Side-chain edits in a minibinder for L-rhamnose mutarotase

The target is L-rhamnose mutarotase: MQRVAFQLCIKEGCEQAYDEAHRRVWPELISELRAAGVVEYSIFRRNQDLFLYMEVLSFDSFLQYLDESEVDRRWQQEMADLFVQVPSLRSGERFAMMNEVFHMSGQKTSTTDQERTNERMSSNGS

The starting binder is: QKEPTVLSDEELAELYKEMFADFEERTKGMGGEEREKALRKFETFMRNLFANNKKAAAERAAAAQQ

Predicted complex (target, then binder):
Amino acid sequence: MQRVAFQLCIKEGCEQAYDEAHRRVWPELISELRAAGVVEYSIFRRNQDLFLYMEVLSFDSFLQYLDESEVDRRWQQEMADLFVQVPSLRSGERFAMMNEVFHMSGQKTSTTDQERTNERMSSNGS
Amino acid sequence: QKEPTVLSDEELAELYKEMFADFEERTKGMGGEEREKALRKFETFMRNLFANNKKAAAERAAAAQQ
Repeated sequence: MQRVAFQLCIKEGCEQAYDEAHRRVWPELISELRAAGVVEYSIFRRNQDLFLYMEVLSFDSFLQYLDESEVDRRWQQEMADLFVQVPSLRSGERFAMMNEVFHMSGQKTSTTDQERTNERMSSNGS
Repeated sequence: QKEPTVLSDEELAELYKEMFADFEERTKGMGGEEREKALRKFETFMRNLFANNKKAAAERAAAAQQ
């Protein structure tokens, strides 16, 4: 398990379009993200600034999987016009990656509880 | 911290079993060609995951020598 956070940036005036697109992320993209080893995935927005947080089995394996995903390519193409290069991106970086400076608890409790909760919620919805 | 978790062979085997069970559930009802494509992607993902774990183990061993 690996926790990853990075920054993105959208164009001024694209806030509503961005939020609306993420209100209804394609079911096939959700399936692809799960297949890529994503356990948790949150995106936070303040104005044009985006902060993405992921819990993933391996970030390198995740990237290798998505690099071959036709579904992800289509999603990225759909979203491309909303973005500008994030100001914090350094030359040669693929992601404006953030260092984890603190983590408390949750390896046993959070992962186990989330898995059980998700299973119960899915069972209830079925 | 930037170092990924390094799994033992036993932990990798258990992870594979869990991931394959999830794969089977996600692909339930797929046609033969669609499922075969999904299986190749699953196998490639697992290969890359194991390779990245081996690389992380080697990097941790090299760091311990310094």

Every structure and binding effect described here is predicted by computation rather than measured.

The first candidate carries F45Q. In the binder's second helix, F45 rests against target A36, S61 and Y65. Predicted binding is much weaker, and the model cannot place the binder reliably. A polar amide is probably a poor substitute for a ring covering this partly nonpolar patch. The starting design remains the running best.

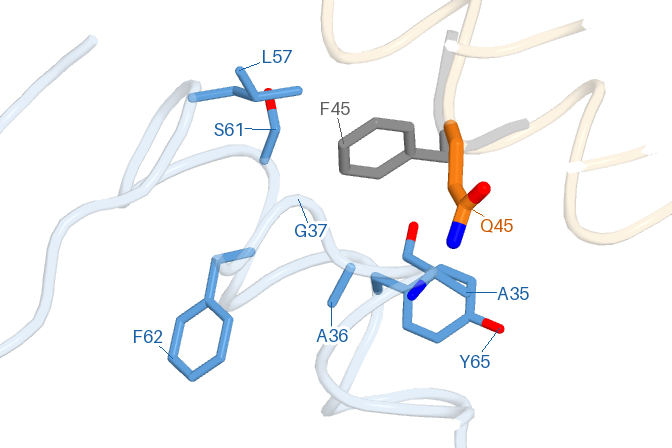
F45Q on the earlier pose, with the old side chain gray, the new one orange, and target residues including A36, S61 and Y65 blue. Throughout, dashed lines are the polar contacts of just the one model drawn; only those that persist from model to model count as bonds in the text.

K41Y replaces a lysine on the same helix that forms a salt bridge with target E32 and lies against Y65. The candidate is predicted to bind far worse, with no dependable pose. Losing the positive charge, or having to fit a rigid ring where a flexible chain lay, may be responsible.

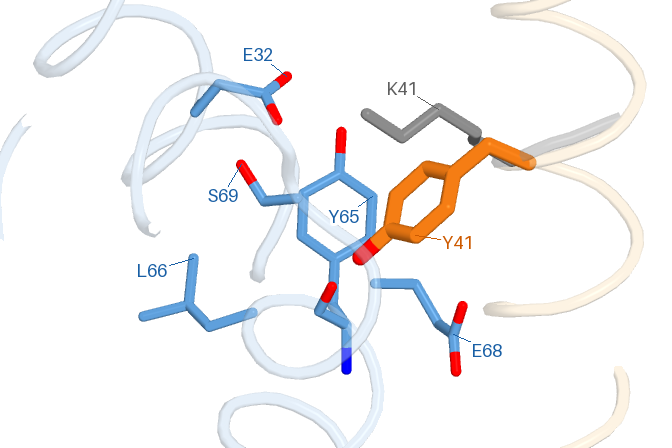
K41Y on the earlier pose, near target E32, Y65 and E68.

K2A shortens a residue in the binder's N-terminal loop that only grazes target Q2. Predicted binding is stronger, and this becomes the running best. The backbone of A2 hydrogen-bonds to target Q2 and to the backbone of R3, and the residue nestles against R3 and E100. Binder T5 also gains a backbone hydrogen bond with target M1. A smaller side chain plausibly lets the loop lie closer.

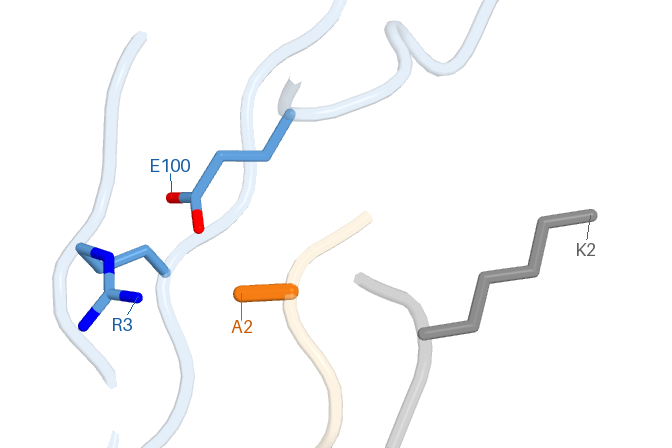
K2A near target R3 and E100, with the old binder laid onto the new pose.

A2W/F45Q changes both that alanine, beside target Q2, R3 and E100, and the phenylalanine, now touching target A36, G37, L57, S61 and Y65. The pair is predicted to impair binding severely, and no reliable complex emerges. F45Q is damaging enough alone that little can be learned about the tryptophan.

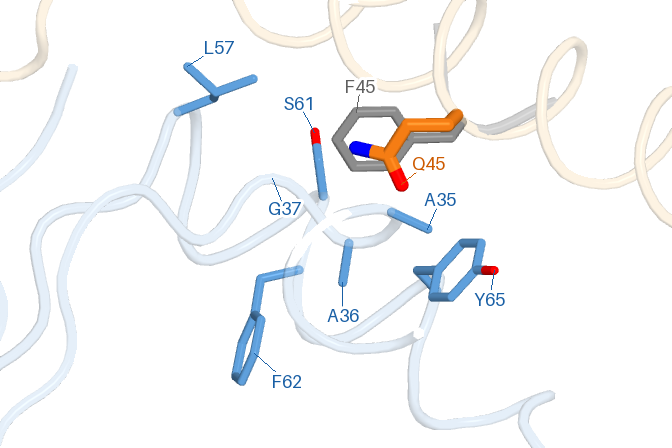
F45Q from A2W/F45Q on the earlier pose, near target A36, S61 and Y65.

Q1S/L49F alters the binder's first residue, which touches target M97, and a second-helix leucine that touches target L57. This candidate is predicted to bind worse. S1 only brushes target M98 and E100, while F49 meets L57 and S58. Binder A2 loses its hold on target R3, and binder N48 its packing against Q64. Binder D22 and E25 gain salt bridges to target R34, though binder R26 brings a like charge close. Either edit could be the cause.

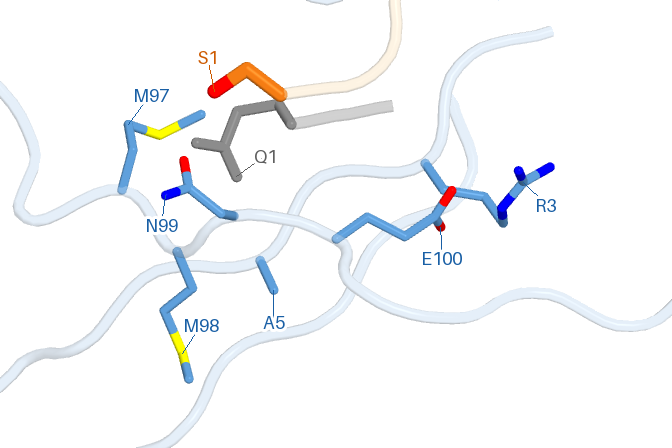
Q1S near target M97, M98 and E100.

F45R puts arginine in place of the ring lying over target A36, G37, L57, S61 and Y65. Predicted binding is far weaker, and the binder's position becomes uncertain. Burying a charge against this uncharged patch is likely to be costly.

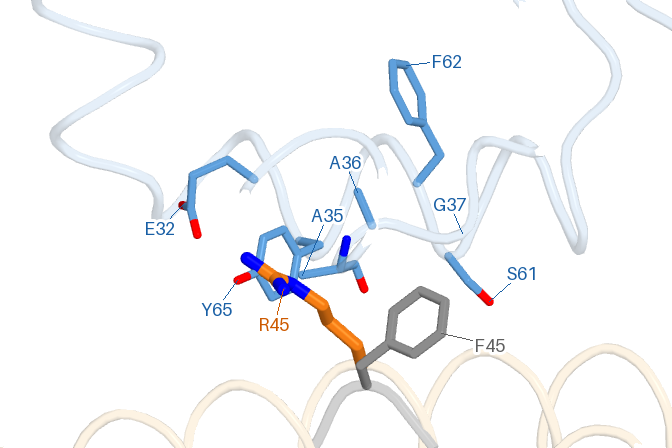
F45R on the earlier pose, near target E32, A36 and Y65.

F45L offers the same target patch a leucine instead. It is predicted to diminish binding greatly, again without a trustworthy pose. Since leucine is nonpolar too, the site seems to need the size or flat aromatic face of phenylalanine as well as its hydrophobicity.

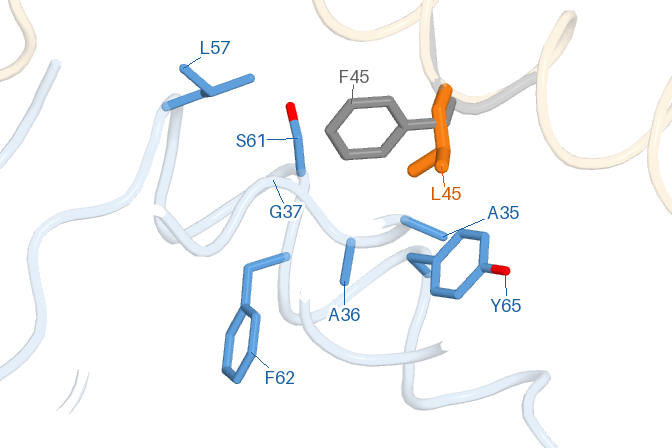
F45L on the earlier pose, near target A36, L57 and Y65.

L7Y changes a binder loop residue that has no lasting contact with the target. Predicted binding is much stronger, and the running best now carries K2A/L7Y. Y7 hydrogen-bonds to the backbone of target M1 and L57, so its long ring and hydroxyl probably fasten the loop to two separate stretches of the target. Binder D22 also gains a salt bridge with target R34, while binder A2 and P4 loosen from target R3 and Q2.

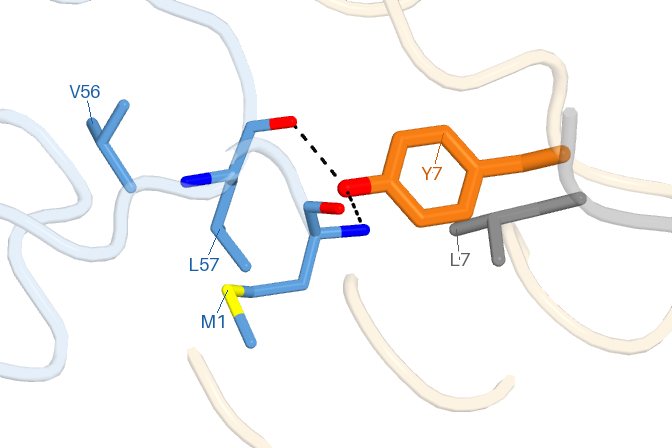
L7Y near target M1, V56 and L57.

A2N replaces an alanine that now only skims target Q2 and R3. Predicted binding is essentially unchanged, so alanine stays. N2 hydrogen-bonds to target Q2 through its backbone and also bonds to the backbone of target M98 and E100. Such bonds at a chain end may do little more than replace bonds to water.

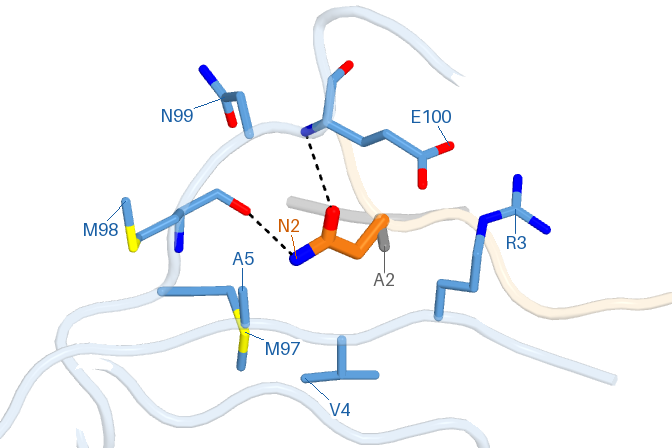
A2N near target R3, M98 and E100.

T5W/F45I edits the loop threonine that hydrogen-bonds to the backbone of target M1, along with the phenylalanine on target A36, S61 and Y65. The candidate is predicted to bind much worse and cannot be placed with confidence. The other edits at binder position 45 make isoleucine the suspect, but its effect is not separated from that of T5W.

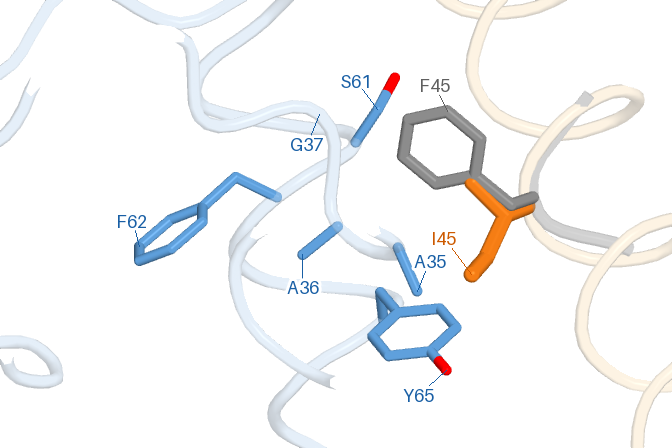
F45I on the earlier pose, near target A36, S61 and Y65.

P4Y exchanges a loop proline in faint contact with target Q2. The edit is predicted to impair binding sharply. Y4 lies against Q2, and binder R26 stops packing against target R34. These small changes do not explain so large an effect.

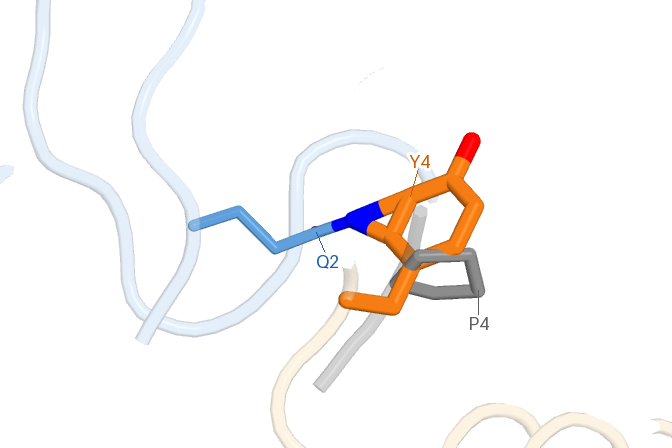
P4Y beside target Q2.

A2N/P4K changes two lightly engaged loop residues, A2 near target Q2 and R3, and P4 near Q2. Predicted binding stays about level, and neither edit is kept here. N2 hydrogen-bonds to the backbone of target R3, M98 and E100, and K4 forms a salt bridge with target D60. Because A2N alone is also neutral, the bridge appears to add little, perhaps because water competes for both charges.

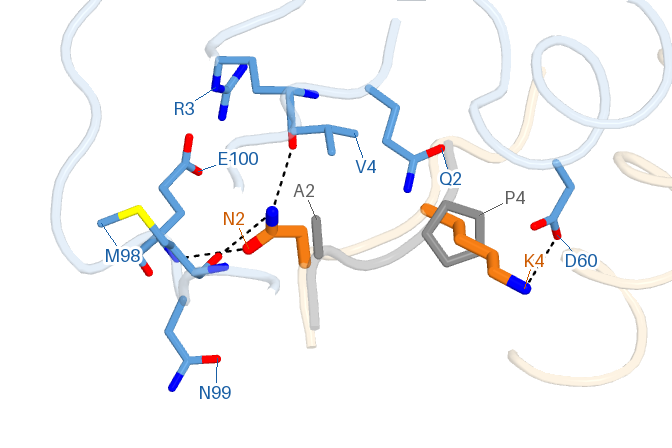
A2N/P4K near target R3, D60, M98 and E100.

P4K/D22L combines the same proline replacement, beside target Q2, with an edit to the first-helix aspartate that pairs with target R34. Together they are predicted to improve binding, and both join the running best. K4 again reaches target D60, and L22 lies against R34, presumably along its nonpolar stem. Binder R26 trades its packing on target S31 and R34 for hydrogen bonds to S31 and a salt bridge with E32. The previous candidate points to D22L as the main contributor, perhaps by freeing R26 from a neighboring negative charge, although D22L is not tested alone.

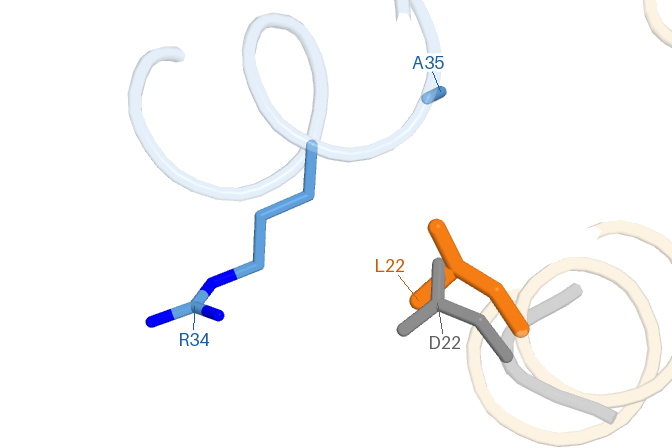
D22L near target R34 and A35.

E3D shortens an acidic loop residue that scarcely reaches target Q2. There is no appreciable change in predicted binding, and the running best keeps E3. D3 makes no persistent target contact, suggesting that this side chain contributes little.

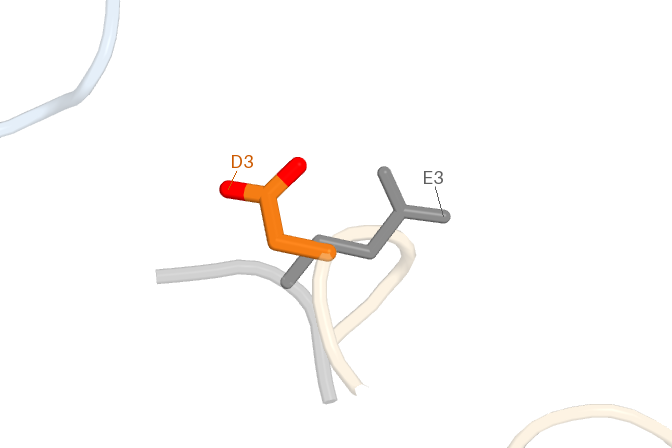
E3D, with no target residue close enough to be drawn.

N52Y replaces a second-helix asparagine that hydrogen-bonds to target S61 and Q64. Predicted binding is far weaker. Y52 gives up both bonds and leans on target Q2 and S58. Binder K4 loses its bridge to target D60, and binder Y7 its bond to L57. The bulky ring seems to disturb a close polar fit, and new hydrogen bonds from binder T5, K41 and N48 apparently cannot compensate.

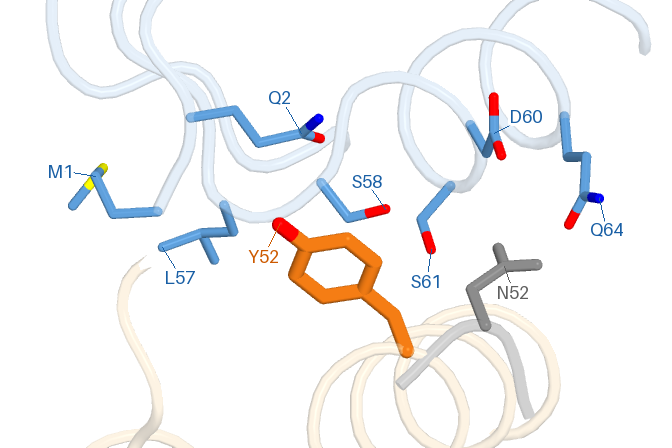
N52Y near target Q2, S58, S61 and Q64.

T5V swaps a hydroxyl for a methyl group on the loop residue that touches target M1 and hydrogen-bonds to its backbone. The candidate is predicted to bind about as well, so threonine stays. V5 rests against target M1 and Q2, and this packing may offset the missing bond.

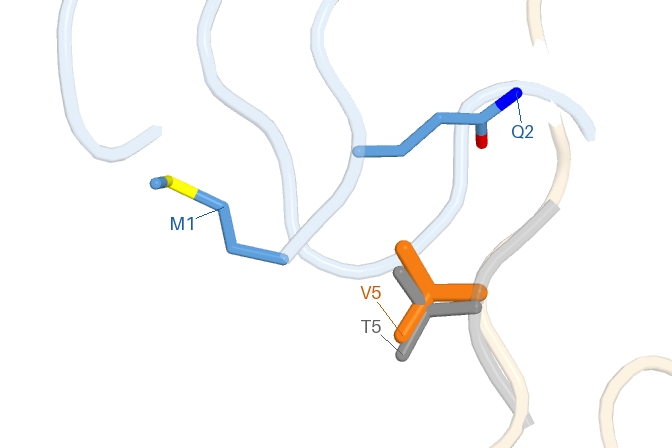
T5V near target M1 and Q2.

N52D turns the amide that bonds to target S61 and Q64 into a carboxylate of similar size. This is predicted to diminish binding greatly. D52 hydrogen-bonds to target S58 and S61, but loses Q64 and sits near the negative charge of target D60. The links from binder K4 to D60 and from binder Y7 to the L57 backbone disappear again. Charge repulsion probably contributes, and both edits at this position suggest a need for a compact, neutral group that can donate and accept hydrogen bonds.

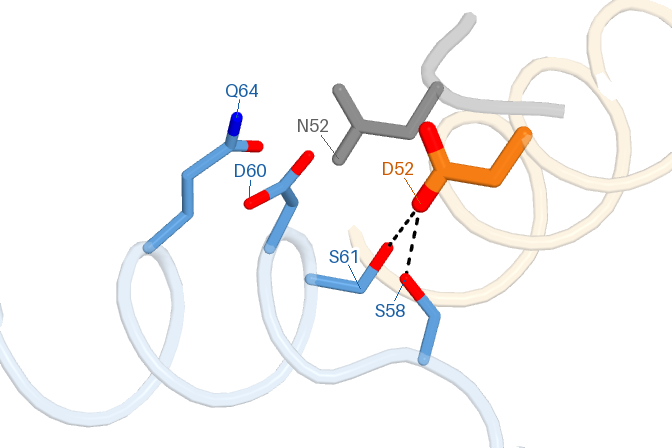
N52D near target S58, D60, S61 and Q64.

The best design overall carries K2A/P4K/L7Y/D22L and is predicted to bind far better than the start, with a confidently modelled interface. Its sequence is: QAEKTVYSDEELAELYKEMFALFEERTKGMGGEEREKALRKFETFMRNLFANNKKAAAERAAAAQQ

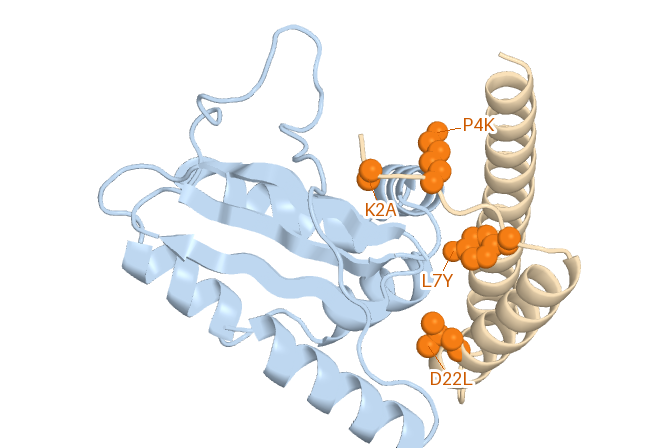
The final complex, with the target pale blue, the binder pale orange, and the side chains that differ from the start as orange spheres.

For this target, the predictions favor a binder whose second helix sets phenylalanine at position 45 against target A36, S61 and Y65, and asparagine at 52 beside target S61 and Q64. They prefer lysine to tyrosine at 41, next to target Y65. In the loop, they favor tyrosine at 7, bonding to the backbone of target M1 and L57, while binder L15, M19 and L49 add nonpolar packing around L57. On the first helix, the favored arrangement has leucine at 22 against target R34, and arginine at 26 reaching target S31 and E32.

The binder's N-terminus allows more choice: alanine or asparagine at 2, either acidic residue at 3, proline or lysine at 4, and threonine or valine at 5. The predictions argue against lysine at 2, tyrosine at 4, a polar, charged or smaller aliphatic side chain at 45, and a bulky ring or negative charge at 52.